The target is a purine catabolism PurC-like domain-containing protein from Mediterraneibacter, possibly a single domain of it, with this sequence: MKYTVKDLLESKQFPEMKLISGESELDREIKGARILEVPNMELFLSGGEILLTSLRTYENVEYQEFLEHLEGISKKHISAFVVREDQKTELQRSYLTILLEYAKSHQIPVIEIPKTMHYWGIIKHVLTCIYDMETAKLTYFKTTHDSLGGGVALLIS

The starting design is a minibinder of 94 residues: QNDKRLKREVRDLLEALADFDDDDDPEEIIRALEKFISYLKNYAKENGSKSRMADQLLKVLEDVIDVFRVEGKSGDFREILRDFRRILELLLRQ

A model of the two together, with the target as the first chain:
Amino acid sequence: MKYTVKDLLESKQFPEMKLISGESELDREIKGARILEVPNMELFLSGGEILLTSLRTYENVEYQEFLEHLEGISKKHISAFVVREDQKTELQRSYLTILLEYAKSHQIPVIEIPKTMHYWGIIKHVLTCIYDMETAKLTYFKTTHDSLGGGVALLIS
Amino acid sequence: QNDKRLKREVRDLLEALADFDDDDDPEEIIRALEKFISYLKNYAKENGSKSRMADQLLKVLEDVIDVFRVEGKSGDFREILRDFRRILELLLRQ
């Protein structure tokens, strides 16, 4: 069992989340969450993250550098962007437009949240679901092995 | 993956966090978390970034700290710490 972008969107915890693109890619597995408010964050991505941002970090970033950050992110195979409606400058709004076009061309889901929604609530929910599923998998595997009395060795002699 | 030392340090952190109460200065808790971030970064460097648990812990802890930086002066710092402790316990089960 895996926790997906679809599972996040169907959660009753966040009724204000809106999918704005990438409907065909909702089966992407979510393996973590990160706040994209620090430059060079892409160096620490391992794949399967949702990225939460209002694009505040990029207010002092040149256009070409912003494009390079997006390209770096694309190489990491993230699961979705989660964009909070909190752009305060024209530059942030223009970079949002670029991000939306980028995500669409790379088939990356984009979810919009209102500026009143806190990142921690989303991060806590996602991490709890992921780690509960990991625990459930280990419990099932252990119970199945114990019930079968150690199982049958499938070794080719 | 030689995470036995890391699991011991996480259990020590959990024990230290349980000692804080509602009257403690939240800044002391923040400083304790920042020290543990420094430990995790050092641990990851020593292990060549091959500890999945260290990577997960660093992400969670940096997210906790960044939440305070981005969303300002939340009055629910203790709730975030409680949630964080639960996530740490889930990670230790793996």

The site on the target centers on a helical stretch bearing Tyr119, Trp120, Ile123, Lys124, Leu127, Thr128, Tyr131 and Glu134. Beside it lie the strand residues Arg34, Ile35 and Arg84 and the loop residues Glu37, Ser46 and His118. The binder meets this surface with its third and fourth helices. Its Val64, Val67, Ile80 and Ile87 gather around the target's Trp120, while its Gln56 and Leu91 rest against Tyr131. Salt bridges join the binder's Glu62 and Asp63 to Arg34, Glu71 to Arg84, Asp83 to Lys124, and Arg52 to Glu134.

All structures and outcomes here are computed, and none comes from a binding experiment. Each mutant is made from the best design so far, called the template, and is compared with it. Mutations are always in the binder.

## Mutant 1: positions 56 and 83

With isoleucine in place of Gln56 and proline in place of Asp83, predicted affinity falls sharply. In the template, Gln56 on helix 3 lies against the target's Tyr131. Asp83 on helix 4 touches the target's Trp120 and Lys124, forming a hydrogen bond with the first and a salt bridge with the second. The mutant cannot be placed reliably on the target, so its contacts are unknown. Proline can make neither polar interaction and tends to disrupt helices, which makes it a plausible cause, but the two mutations are not separated here. The starting design remains the template.

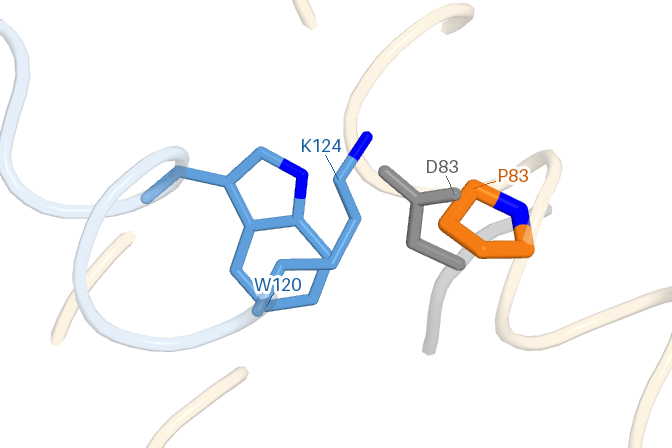
Proline in place of Asp83, near Trp120 and Lys124, with the old side chain gray, the new one orange and the target's residues blue, as in all the close-ups. Dashes in these pictures mark polar contacts in a single prediction; the description keeps to bonds found in a majority of the models.

## Mutant 2: position 80

Tryptophan in place of Ile80 is disfavored by the calculation. The isoleucine, on helix 4, is one of the nonpolar side chains around the target's Trp120, and once it is replaced no dependable binding arrangement emerges. Tryptophan is also hydrophobic, but its broad, rigid ring may not fit a space suited to isoleucine. The mutation is dropped.

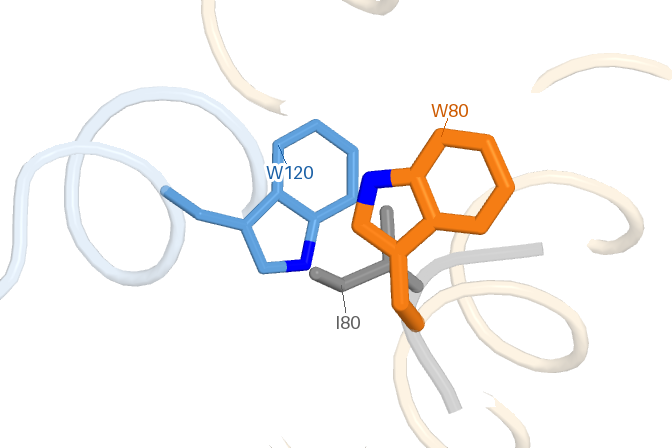
Tryptophan in place of Ile80, beside the target's Trp120.

## Mutant 3: positions 59 and 71

This mutant has leucine in place of Lys59 and threonine in place of Glu71, and its predicted affinity falls. Both positions are on helix 3. Lys59 only grazes the target's Ser46, whereas Glu71 pairs with Arg84, lies against His118 and Tyr119, and accepts a hydrogen bond from the backbone of Tyr119. Threonine is uncharged and probably too short to do the same. The mutant's position on the target is uncertain, however, and either mutation could be responsible. Neither is kept.

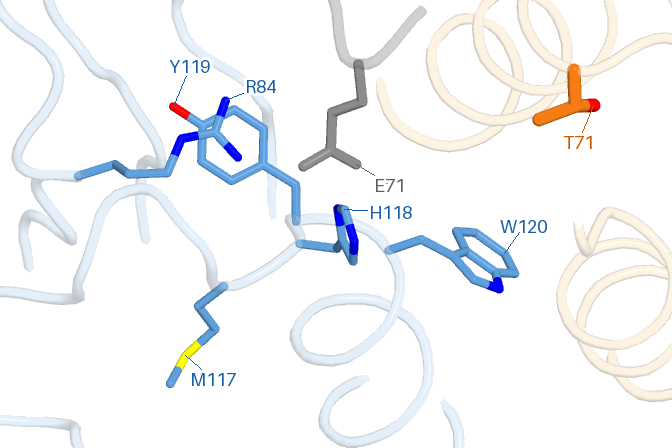
Threonine in place of Glu71, overlaid on the template's pose, with the target's Arg84, His118, Tyr119 and Trp120.

## Mutant 4: position 80

Predicted affinity falls with glutamate in place of Ile80. A charged group now stands where a hydrocarbon side chain met the target's Trp120, and the model finds no convincing complex. Burying a carboxylate without a partner is costly, although charge cannot explain the result with tryptophan. What the two mutants share is the loss of isoleucine's particular shape. The template is unchanged.

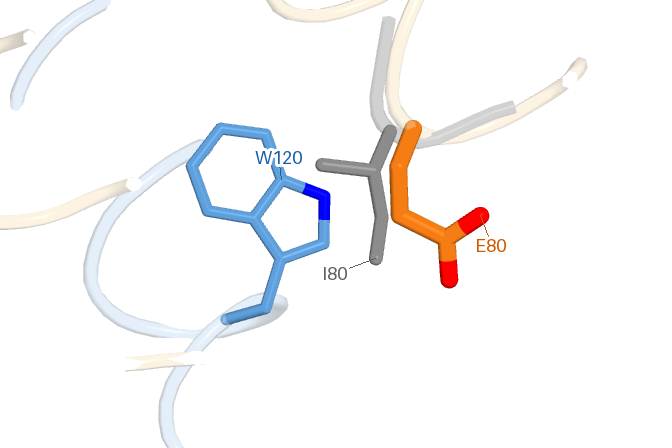
Glutamate in place of Ile80, next to the target's Trp120.

## Mutant 5: position 59

Leucine in place of Lys59, now on its own, is disfavored by the calculation. The binder again lacks a trustworthy placement, so this mutation is enough to cause a loss without any change at Glu71. The lysine's faint contact with the target's Ser46 does not explain why. Its positive charge may be useful near the target's Glu49, or among the binder's own acidic residues on helix 3. Lys59 stays.

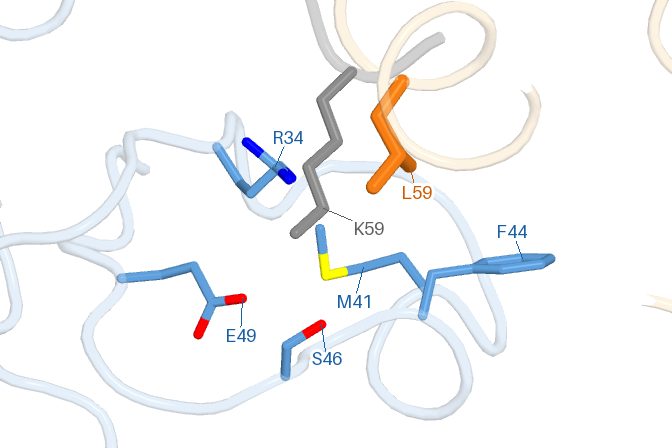
Leucine in place of Lys59, with the target's Arg34, Met41, Phe44, Ser46 and Glu49.

## Mutant 6: position 59

Tyrosine in place of Lys59 brings a large fall in predicted affinity. An aromatic ring might seem a good match for the target's nearby Met41 and Phe44, but no reliable complex is obtained in which to look for such packing. Like leucine, tyrosine removes the charge and is less flexible than lysine, and either difference may matter. It is not retained.

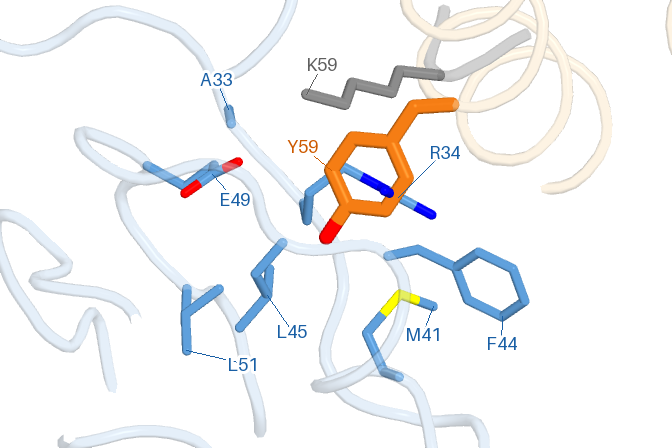
Tyrosine in place of Lys59, overlaid on the template's pose, with target residues including Arg34, Met41, Phe44 and Glu49.

## Mutant 7: position 83

Methionine in place of Asp83 is strongly disfavored by the calculation. The binding geometry becomes uncertain, and the new side chain cannot reproduce the aspartate's salt bridge to the target's Lys124 or its good hydrogen bond to Trp120. Methionine sits comfortably in helices, so a loss at this position does not require the backbone strain of proline. The simplest inference is that the carboxylate itself matters, and the template keeps it.

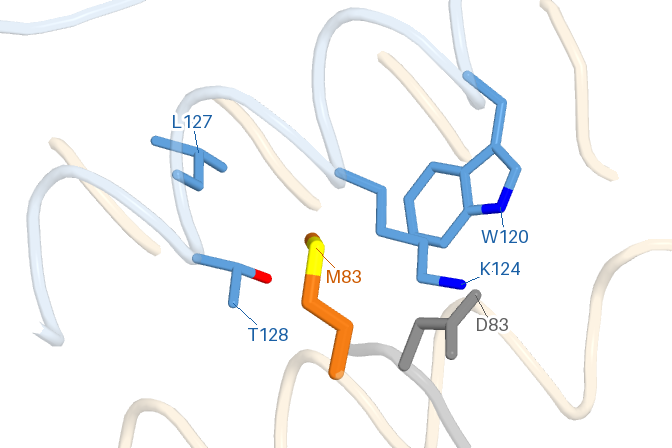
Methionine in place of Asp83, near the target's Trp120, Lys124, Leu127 and Thr128.

## Mutant 8: position 66

With arginine in place of Asp66, predicted affinity drops steeply. In the template this helix 3 residue lies against the target's Ile35, close to where the binder's Glu62 and Asp63 engage Arg34. The mutant has no well-defined position on the target. Putting a long, positive side chain here probably weakens the acidic patch and may repel Arg34. The mutation is discarded.

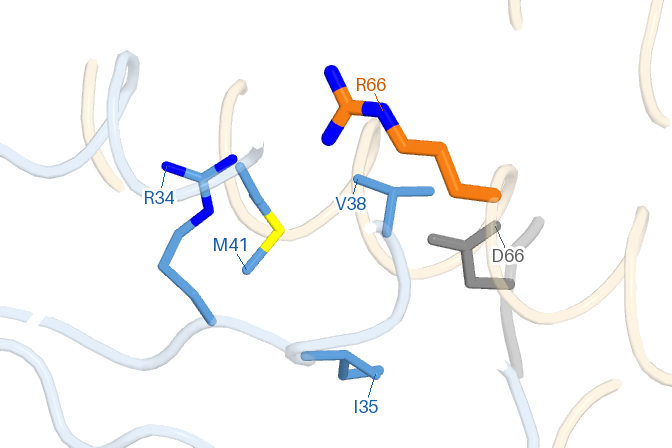
Arginine in place of Asp66, with the target's Arg34, Ile35, Val38 and Met41.

## Mutant 9: position 80

The calculation strongly disfavors leucine in place of Ile80. The two side chains have the same size and similar hydrophobicity, yet the template's contact with the target's Trp120 gives way to a complex too uncertain to interpret. Leucine branches one carbon farther from the backbone. Taken with tryptophan and glutamate, this suggests a need for isoleucine's exact shape, though the contacts do not explain why the mildest change costs the most. Ile80 remains.

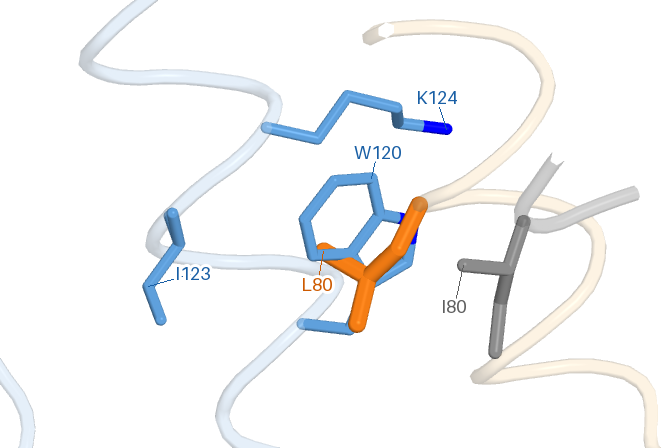
Leucine in place of Ile80, overlaid on the template's pose, with the target's Trp120, Ile123 and Lys124.

## Mutant 10: positions 59 and 70

Glutamate in place of Lys59, together with glutamate in place of Val70, makes predicted affinity fall sharply. Val70, on helix 3, rests against the target's Glu37 and Tyr119 in the template, so a glutamate there could both spoil nonpolar packing and meet a like charge. At position 59 the charge is reversed, in the neighborhood of the target's Glu49. With no credible model of the complex and two simultaneous changes, the loss cannot be assigned to either. Both are set aside.

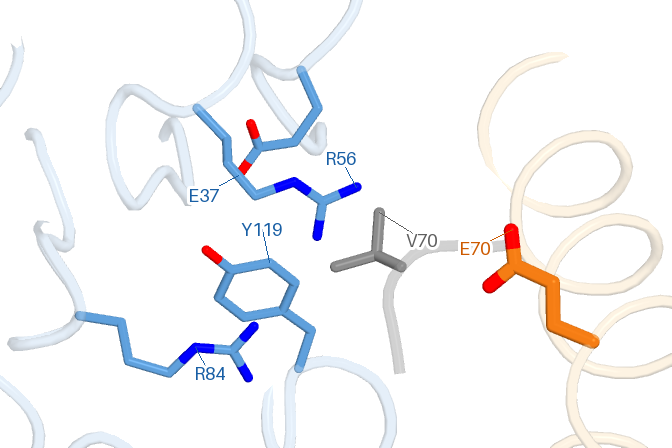
Glutamate in place of Val70, overlaid on the template's pose, with the target's Glu37, Arg56, Arg84 and Tyr119.

## Mutant 11: positions 1 and 91

With glycine in place of Gln1 and valine in place of Leu91, predicted affinity rises sharply. Position 1, at the binder's amino terminus, makes no lasting contact with the target in either form. Near the end of helix 4, the valine lies against the target's Tyr131, as the leucine did. Elsewhere, the binder's Arg52 loses its salt bridge to Glu134, and its Val60 leaves Leu127.

These contacts do not account for the gain. A shorter side chain might let the helix settle better against Tyr131, but valine is not tested apart from glycine. This mutant becomes the template, carrying both mutations forward.

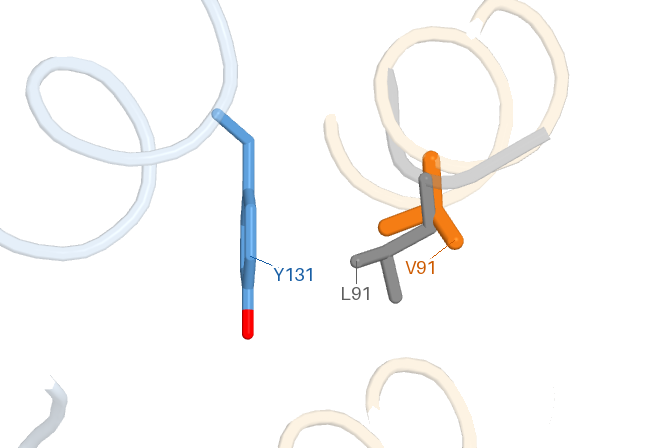
Valine in place of Leu91, against the target's Tyr131.

## Mutant 12: position 75

Leucine in place of Gly75 is favored by the calculation. The glycine, in the loop between helices 3 and 4, has no side chain and no persistent contact with the target. Leucine reaches the target's His118 and lies against it. The gain probably comes from this added packing, which extends the edge of the interface while leaving the residues around Trp120 unaltered. Leu75 joins Gly1 and Val91 in the template.

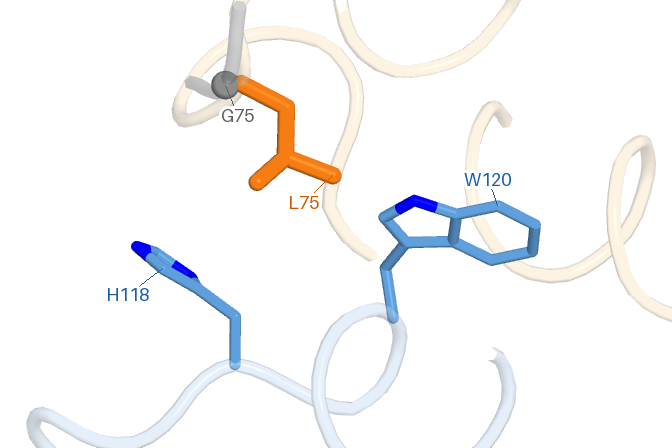
Leucine in place of Gly75, with the target's His118 and Trp120.

## Mutant 13: position 67

Predicted affinity falls a long way with phenylalanine in place of Val67. The valine projects from helix 3 onto the target's Trp120, in the middle of the interface, and the mutant yields no secure docking arrangement. With the target's Ile35 and Ile123 also close by, there is probably too little room for a phenyl ring. The template keeps its valine.

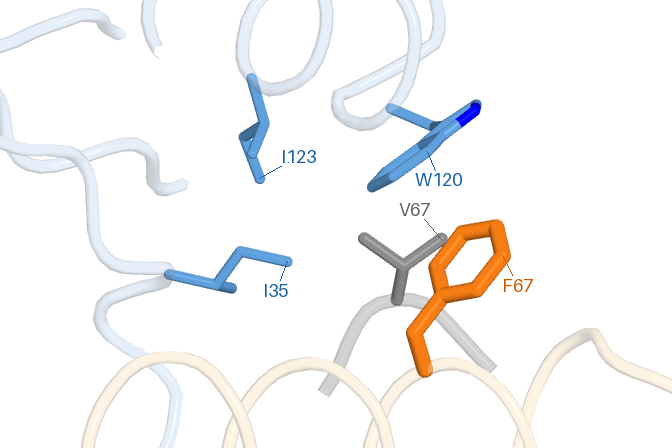
Phenylalanine in place of Val67, overlaid on the template's pose, with the target's Ile35, Trp120 and Ile123.

## Mutant 14: positions 71 and 90

Aspartate in place of Glu71, combined with phenylalanine in place of Leu90, is strongly disfavored by the calculation. In the current template, Glu71 hydrogen-bonds to the target's backbone at both Tyr119 and Trp120. Aspartate, one carbon shorter, keeps the bond to Tyr119 and the salt bridge to Arg84, but loses the bond to Trp120 and the packing against His118 and Tyr119. On helix 4, Leu90 touches the target's Thr128 and Tyr131, whereas phenylalanine touches only Tyr131.

The binder also shifts on the target: its Gln56 and Val60 lose Tyr131, and its Ile87 loses Leu127. A shortened reach at one end of the interface or extra bulk at the other could cause this. Neither mutation is carried forward.

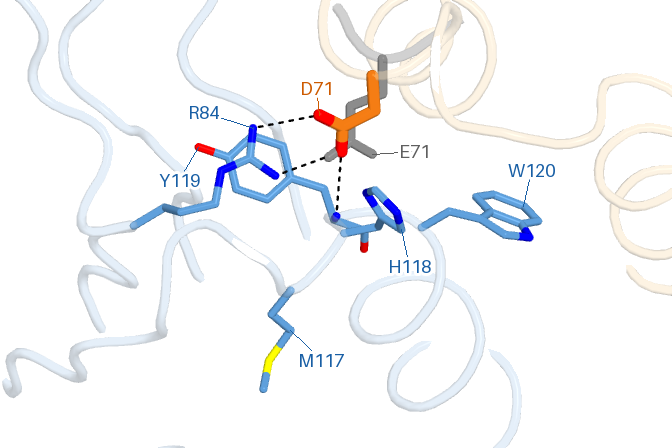
Aspartate in place of Glu71, with the target's Arg84, His118, Tyr119 and Trp120.

## Mutant 15: position 71

Tyrosine in place of Glu71 causes a steep fall in predicted affinity. No reliable pose remains, and a neutral ring is a poor substitute for a carboxylate that pairs with the target's Arg84 and accepts hydrogen bonds from its backbone. This single mutation shows that the position matters in its own right. The results with threonine and aspartate, though each came with a second mutation, are consistent with a need for both glutamate's charge and its length. Glu71 is kept.

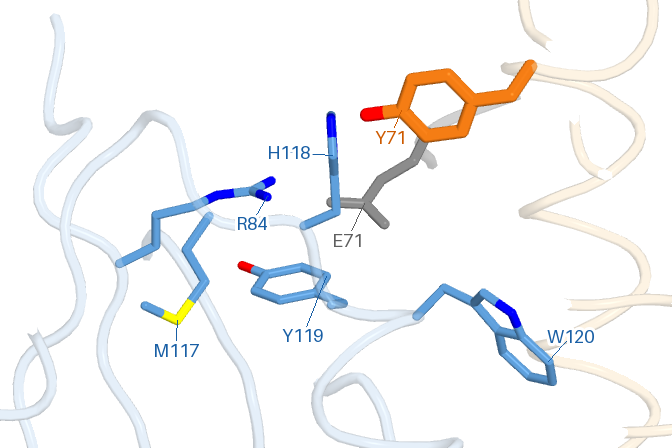
Tyrosine in place of Glu71, overlaid on the template's pose, with the target's Arg84, His118, Tyr119 and Trp120.

## Mutant 16: position 84

With methionine in place of Phe84, predicted affinity rises. Both side chains, on helix 4, make only glancing contact with the target's Trp120, so the contacts offer no explanation. The flexible methionine may pack better within the binder and thereby help position neighbors such as Ile80 and Ile87. The mutation is adopted.

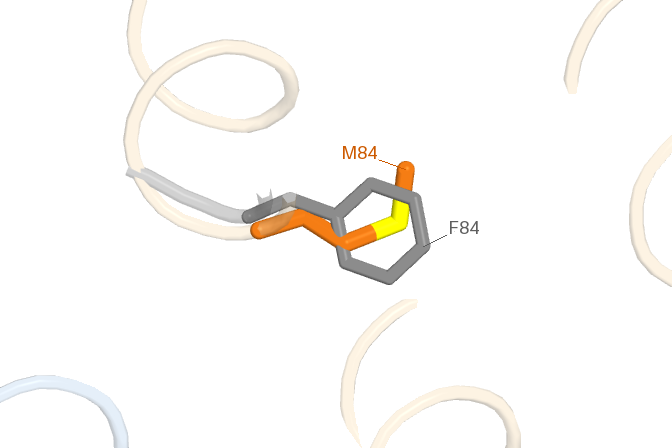
Methionine in place of Phe84, with no target residue near enough to be drawn.

## The resulting design

Mutant 16 is the best design overall, differing from the start at Gly1, Leu75, Met84 and Val91. Its predicted affinity is far higher than that of the starting design, and its interface is modelled with confidence. In this complex the binder's Arg52 again pairs with Glu134, and its Asp66 joins the salt bridges to Arg34.

Its sequence is: GNDKRLKREVRDLLEALADFDDDDDPEEIIRALEKFISYLKNYAKENGSKSRMADQLLKVLEDVIDVFRVEGKSLDFREILRDMRRILELVLRQ

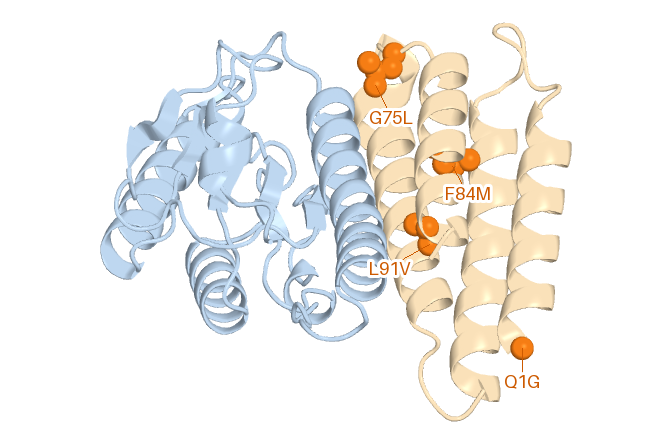
The whole final complex, with the target pale blue, the binder pale orange and the side chains that differ from the start as orange spheres.

## What this target wants from a binder

The predictions favor compact nonpolar side chains around the target's Trp120, supplied by the binder's Val64, Val67 and Ile80. Valine is preferred to phenylalanine at 67, and isoleucine even to leucine at 80. A second patch, around the target's Tyr131, is covered by the binder's Gln56, Val60, Ile87, Leu90 and Val91, although the benefit of Val91 is seen only together with Gly1.

Around this core, the calculation favors acidic residues facing the target's basic ones: Glu71 for Arg84 and the backbone of Tyr119 and Trp120, Asp83 for Lys124 and the Trp120 side chain, and Asp66, alongside Glu62 and Asp63, for Arg34. It also prefers lysine at 59 and methionine at 84, despite their slight contact with the target, and rewards a leucine at 75 that reaches His118.

The changes to avoid, by these predictions, are added bulk or altered shape against Trp120, loss of the carboxylates at 71 and 83, a positive charge at 66, and replacement of Lys59.